# Side-chain changes in a minibinder against a Micromonospora AMP-binding protein

The target was an AMP-binding protein from Micromonospora, possibly a single domain of it.

Target sequence: MHQHGIGVWTARRRLKSPDKVALVHGEGDTVTYRQLADAVDRVSAALRQLGVGRGDAVAYLGENSPEFLQVMFAAAQVGAVFVPVNTRLAPPEIGHVLADCGARVLIHDPDLAGAVAVVGPAARPPPRLVARAGGGARPGPAPRARA

Starting minibinder: GVYWDIPYEDDEIVEIPKVIARNLIIAFPNEGEAIVRVPFEDGSYIRIRAYIDEDGNVVIEIRFIPN

Predicted starting complex, target first:
Amino acid sequence: MHQHGIGVWTARRRLKSPDKVALVHGEGDTVTYRQLADAVDRVSAALRQLGVGRGDAVAYLGENSPEFLQVMFAAAQVGAVFVPVNTRLAPPEIGHVLADCGARVLIHDPDLAGAVAVVGPAARPPPRLVARAGGGARPGPAPRARA
Amino acid sequence: GVYWDIPYEDDEIVEIPKVIARNLIIAFPNEGEAIVRVPFEDGSYIRIRAYIDEDGNVVIEIRFIPN
Repeated sequence: MHQHGIGVWTARRRLKSPDKVALVHGEGDTVTYRQLADAVDRVSAALRQLGVGRGDAVAYLGENSPEFLQVMFAAAQVGAVFVPVNTRLAPPEIGHVLADCGARVLIHDPDLAGAVAVVGPAARPPPRLVARAGGGARPGPAPRARA
Repeated sequence: GVYWDIPYEDDEIVEIPKVIARNLIIAFPNEGEAIVRVPFEDGSYIRIRAYIDEDGNVVIEIRFIPN
């Protein structure tokens, strides 16, 4: 999937419509374009600190949440390729996806740390495993508690 | 059903919503579909619906829904 324009989109929305609602999640919780863009910028900065740049693959394994979009837009912002991982996959299948895309980083829900630890050695180079710990727009496992 | 609302204000009216919907259904196939809406000021919207068909292909459906 090629994302012309997607890497600058959240910044454009913050400039043009910062206080408009960008997304609705959970039980009617809202995120404005300002909030989304600020969260995306924080994730972009973290990806750059991990050495992620143009052409690198950033995989995401976690529940449907604002963080999913934050990582998707942040990957595009740094020129990386976002790889959504099917949450139904068993650990060996996850390992295959990571190896196939050459994931540089796998961002995952914190409660999946055990499952993802067993897939790492199959990938070359092995991805960095990064647990999401409430850095985005919500504390803890909020999407499951809110849904 | 996964639902994300994205106001239309750019030339790329459907491409970003299509990317979002495709990524969502790939990550969360158990939800059955991913829906992204592009609303207009009069209450009408473009609905972008992603689902996985019986052959395992991601299908993107785009419809205009009048107010």

All structures and outcomes here were computed rather than measured, with each effect judged by comparing predicted interfaces.

## Asn30→Phe

Changing the binder's Asn30 to phenylalanine sharply decreased predicted affinity. In the starting design this loop residue rested against target Arg88, whereas the variant could not be placed on the target with confidence. A bulky ring may have been a poor substitute for a small polar amide in this loop.

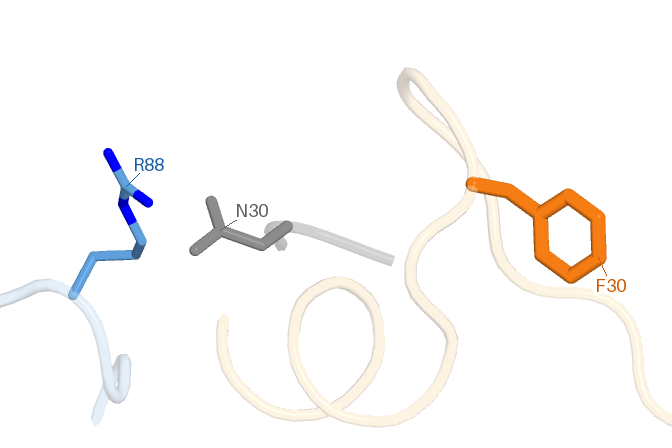
Asn30→Phe near target Arg88, overlaid on the earlier pose, with the old side chain gray, the new one orange and the target blue. Here and below, any dashes link polar atoms that lie close in one sampled model; some don't hold up in repeat predictions, and the text doesn't count them.

## Asn30→Leu

The Asn30→Leu variant also ranked far lower than the starting design. No reliable binding mode remained in which to assess the contact with target Arg88. Leucine is close to asparagine in size, which suggested that polarity or backbone preference mattered, beyond bulk alone.

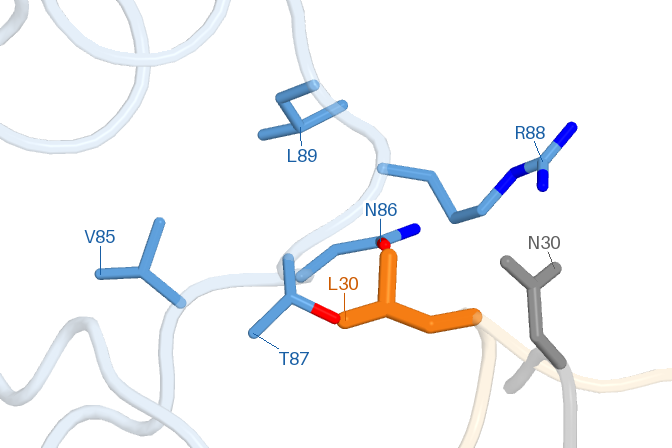
Asn30→Leu on the earlier pose, beside target residues Val85 to Leu89.

## Ile20→Thr

Computed binding went down steeply with Ile20→Thr. From the binder's helix, Ile20 had touched Leu69 and Met72 on a target helix, and with threonine the docking became uncertain. Threonine keeps isoleucine's branching but is shorter and carries a hydroxyl, probably a poor match for these nonpolar partners.

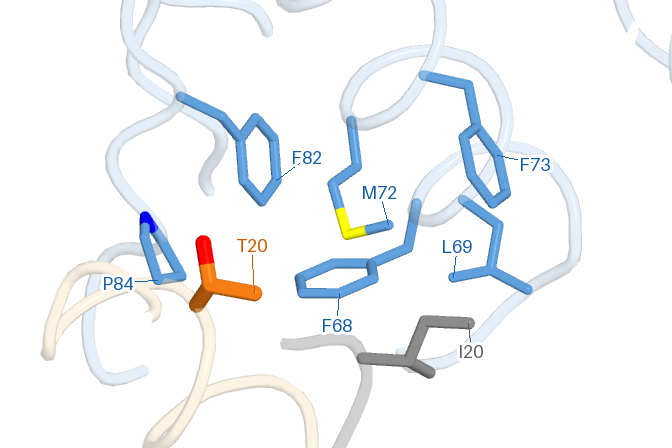
Ile20→Thr superimposed on the earlier pose, with target Phe68, Leu69, Met72, Phe73, Phe82 and Pro84.

## Val19→Pro

Val19→Pro was predicted to weaken binding greatly. The valine had met target Met1 and Ile6, and the variant had no dependable position on the target. Proline lacks the backbone NH needed for helical hydrogen bonding, so it may have distorted the binder's helix as well as altering a hydrophobic contact.

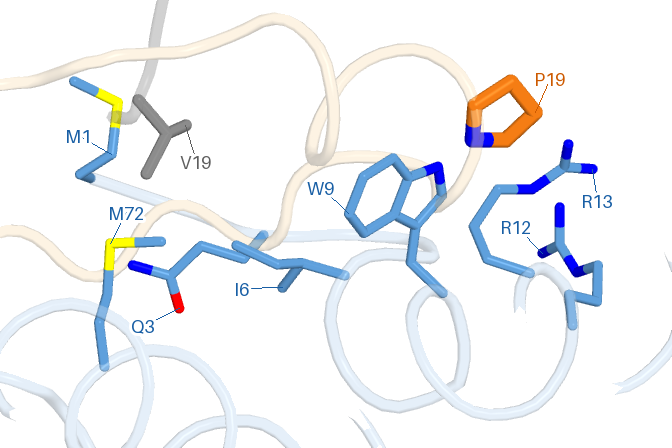
Val19→Pro on the earlier pose, with target residues including Met1, Ile6 and Met72.

## Ile20→Leu

Ile20→Leu gave a much poorer predicted binder. In place of the helix's contact with target Leu69 and Met72 came an uncertain complex. Leucine has the same atoms as isoleucine but branches one carbon farther out, so this site appeared to depend on shape as well as hydrophobicity.

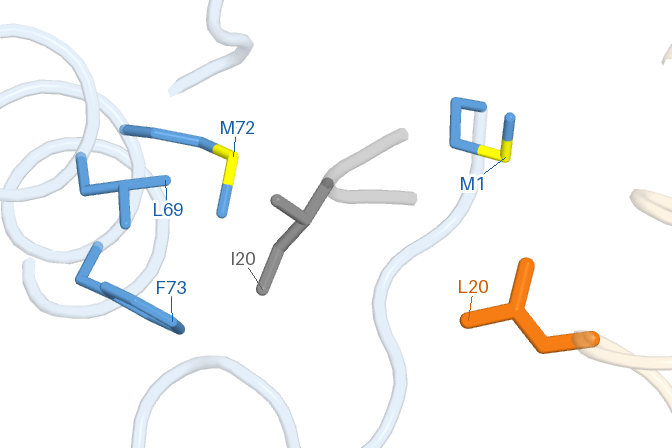
Ile20→Leu overlaid on the earlier pose, with target Met1, Leu69, Met72 and Phe73.

## Asp5→Gln

Predicted affinity fell a long way with Asp5→Gln. Asp5, in the binder's first strand, had only grazed target Ala22, Leu23 and Val24, yet the variant could not be docked reliably. The change removed a charge and lengthened the side chain, but those faint contacts did not explain so large a loss.

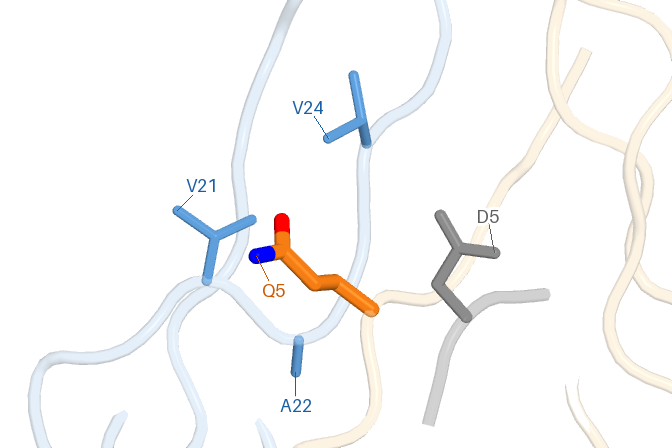
Asp5→Gln beside target Val21, Ala22 and Val24.

## Glu31→Ile

The Glu31→Ile variant ranked lower than the starting design. Neither side chain made lasting contact with the target from this loop position, although elsewhere binder Val19 lost its contact with target Met1. Any cost of trading a charge for a hydrophobic group was presumably indirect.

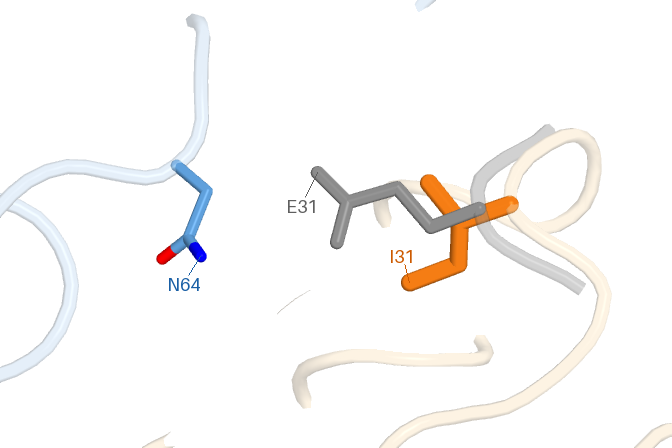
Glu31→Ile with target Asn64.

## Phe28→Leu

With Phe28→Leu, computed binding dropped heavily. Phe28 had reached from a binder loop to target Gly62, Glu63, Asn64, Phe68 and Thr87, while the leucine variant found no convincing placement. A broad, flat ring can lie along a loop and meet another aromatic residue, and the smaller leucine probably could not cover that surface.

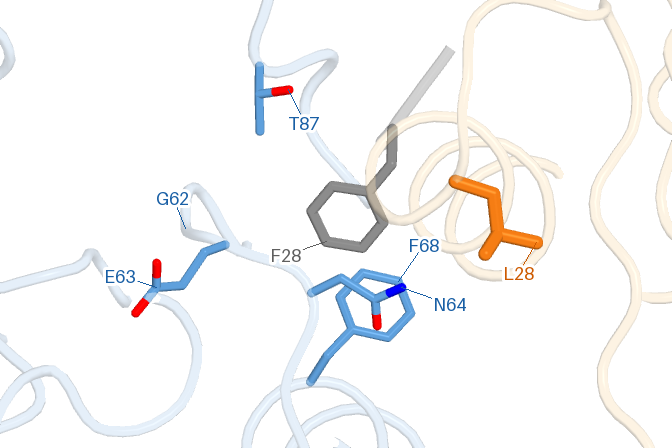
Phe28→Leu on the earlier pose, among target Gly62, Glu63, Asn64, Phe68 and Thr87.

## Ile16→Val

Ile16→Val greatly increased predicted affinity, and this variant became the current lead. From the binder's helix, valine touched the same target residues as isoleucine had: Ile6, Trp9 and Phe73.

The differences lay elsewhere. Binder Ile6, Pro7 and Glu9 gained contacts with target Leu23, Val24 and Tyr33, respectively. Binder Asp10 gave up its hydrogen bond to target Trp9 and its salt bridge with target Arg13. Trimming one carbon while keeping a branched, nonpolar side chain may have let the binder settle differently, improving the fit of its first strand and the following loop.

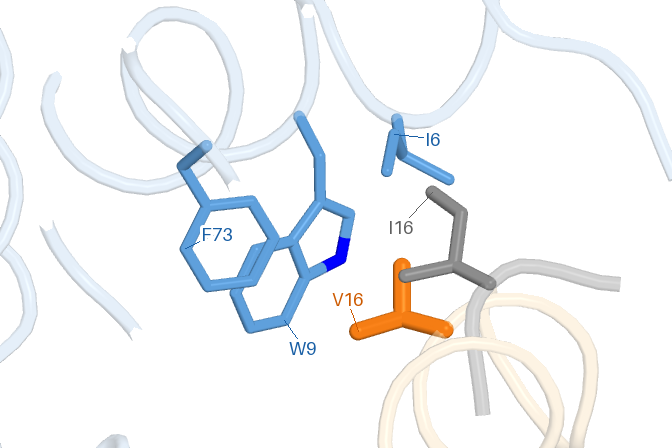
Ile16→Val with target Ile6, Trp9 and Phe73.

## Val19→Ala

Added to the lead carrying Val16, Val19→Ala produced a far poorer predicted binder. Val19 had been in contact with target Ile6 and Met72 in that lead, and the complex was poorly defined without it. Alanine suits helices well, so the loss of valine's nonpolar bulk was the likelier cause, and it may have contributed to the proline result too.

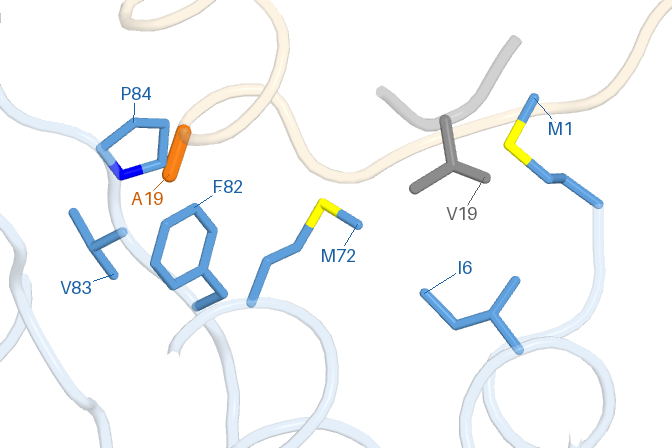
Val19→Ala superimposed on the earlier pose, with target Met1, Ile6, Met72 and Phe82 to Pro84.

## Ile20→Met

Ile20→Met was predicted to weaken binding severely. The isoleucine had still sat against target Leu69 and Met72, but methionine yielded no trustworthy arrangement. Methionine is nonpolar, unbranched and flexible. Taken with threonine and leucine, it suggested that this helix position needed isoleucine's combination of size, hydrophobicity and branching near the backbone.

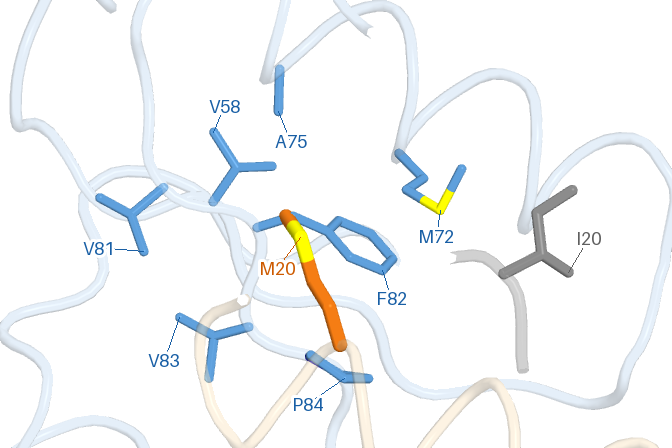
Ile20→Met on the earlier pose, with target residues including Met72, Ala75, Phe82 and Pro84.

## Asn30→Glu

The Asn30→Glu variant ranked far below the current lead. Asn30 had lain against target Arg88, and although glutamate can form a salt bridge with arginine, no credible complex emerged. With aromatic, aliphatic and acidic replacements all disfavored, the loop may have relied on asparagine's short amide or its ability to adopt unusual backbone angles.

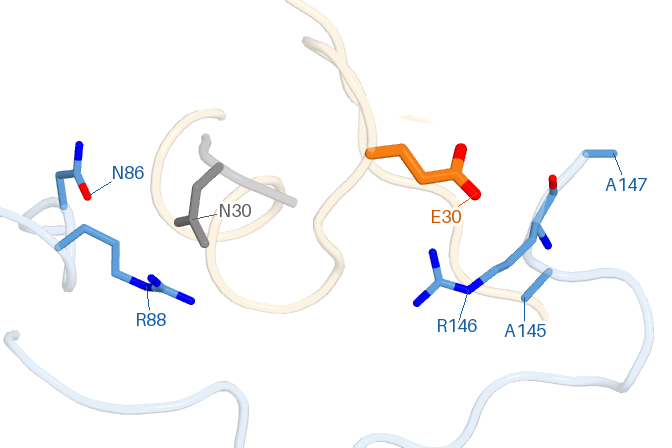
Asn30→Glu overlaid on the earlier pose, with target Asn86, Arg88 and Ala145 to Ala147.

## Ile13→Asp

Computed binding went up with Ile13→Asp, which joined Val16 in the current lead. Neither residue at this loop position held a stable contact with the target, but its neighbors changed partners. Binder Glu12 gained a salt bridge with target Arg13 and stopped packing against target Trp9, while binder Asp11 lost salt bridges with target Arg13 and Lys16.

An extra negative charge may have suited this basic stretch of the target, or it may have reshaped the loop. The contacts alone did not settle the cause.

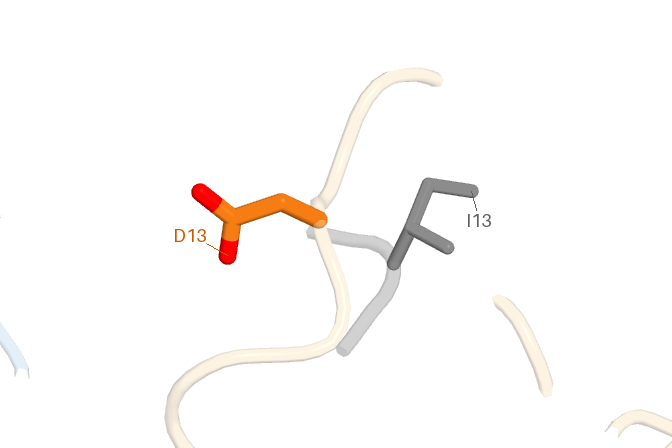
Ile13→Asp, with no target residue near enough to be drawn.

## Val14→Ile

Val14→Ile left predicted affinity essentially unchanged and was not carried forward. Neither side chain engaged the target consistently from this loop, so one extra carbon apparently had little to add or disturb.

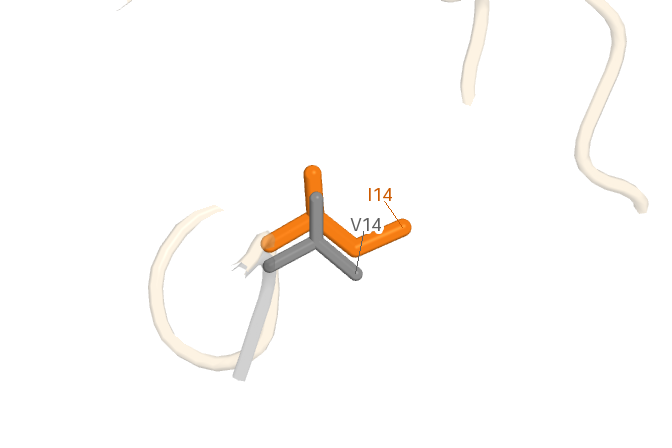
Val14→Ile, with no target residue within drawing range.

## Asn30→Glu with Asp13 present

Tried on the lead carrying Asp13 and Val16, Asn30→Glu again sent computed binding far down. Asparagine had retained its contact with target Arg88, and glutamate once more left the binder's placement in doubt. A nearby opposite charge was evidently not enough to make the replacement favorable in either background.

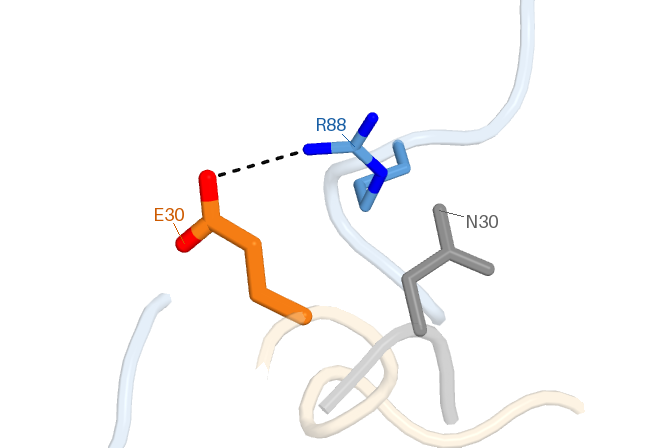
Asn30→Glu beside target Arg88.

## Ile20→Met with Asp13 present

Repeating Ile20→Met on the current lead caused another large decrease in predicted affinity. Isoleucine's fit against target Leu69 and Met72 again gave way to an unresolved complex. The gain from Asp13 did not appear to relax the shape requirement in the binder's helix.

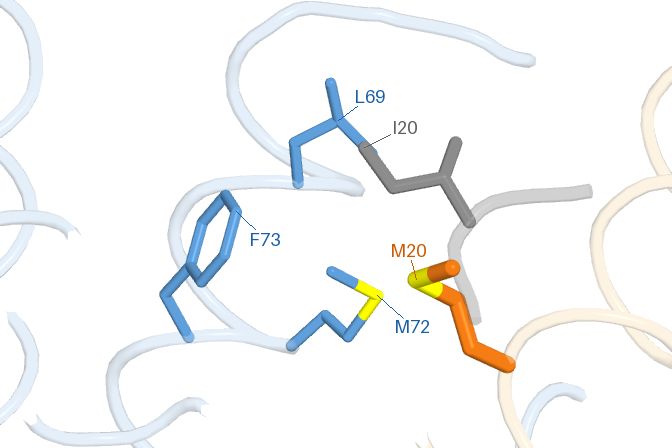
Ile20→Met on the earlier pose, with target Leu69, Met72 and Phe73.

## Arg22→Phe

The Arg22→Phe variant ranked much lower than the current lead. Arg22, in the binder's helix, had no persistent target partner, yet the variant lacked a reliable bound position. The contacts did not explain this, though replacing a charge with an aromatic ring may have affected the binder's own structure.

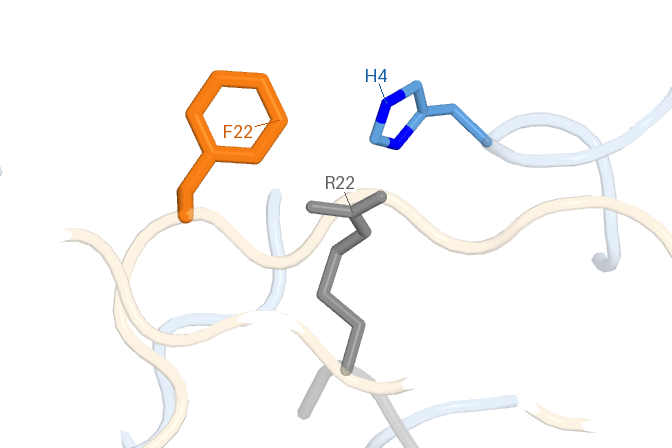
Arg22→Phe superimposed on the earlier pose, with target His4.

## The final design: Ile13→Asp and Ile16→Val

The best design carried Ile13→Asp and Ile16→Val. It was a far better predicted binder than the starting design, and its interface was modelled with confidence.

Final minibinder: GVYWDIPYEDDEDVEVPKVIARNLIIAFPNEGEAIVRVPFEDGSYIRIRAYIDEDGNVVIEIRFIPN

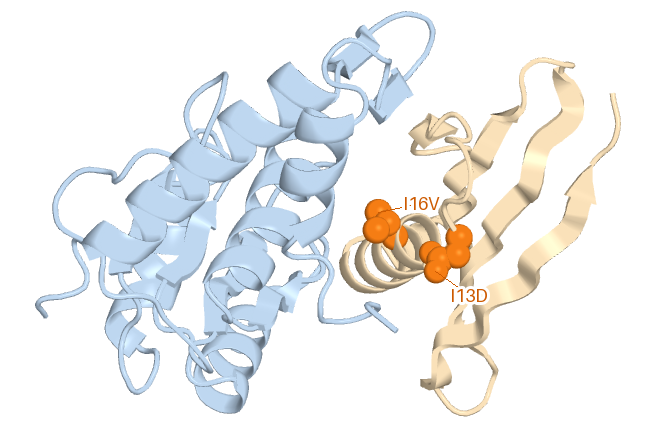
The final complex, with the target pale blue, the binder pale orange and the changed side chains, Asp13 and Val16, as orange spheres.

## What this target wants from a binder

The predictions favored a helix with closely fitted nonpolar side chains. Binder Val16 met target Ile6, Trp9 and Phe73, where valine outranked the larger isoleucine. Binder Val19 covered target Ile6, and binder Ile20 fitted target Leu69 and Met72. The binder's Asn23, Leu24 and Ile26 extended this surface across target Phe68, Phe82 and Pro84, although they were never varied.

At the helix's end, binder Ala27 made a backbone hydrogen bond with target Thr87. In the following loop, the predictions preferred an aromatic Phe28 against target Phe68 and Gly62 to Asn64, and a small polar Asn30 beside target Arg88.

In the binder's first strand, Trp4 lay across target residues including Leu23, Pro66 and Leu69, and binder Asp5 paired its backbone with target Val24. An acidic binder loop complemented target Arg12, Arg13 and Lys20 through the binder's Glu9 and Glu12, with Asp13 apparently helping indirectly.

The predictions argued against proline or alanine at binder position 19, threonine, leucine or methionine at 20, leucine at 28, and phenylalanine, leucine or glutamate at 30. They also favored keeping the binder's charged Asp5, Arg22 and Glu31, even though these had little or no steady contact with the target when they were changed.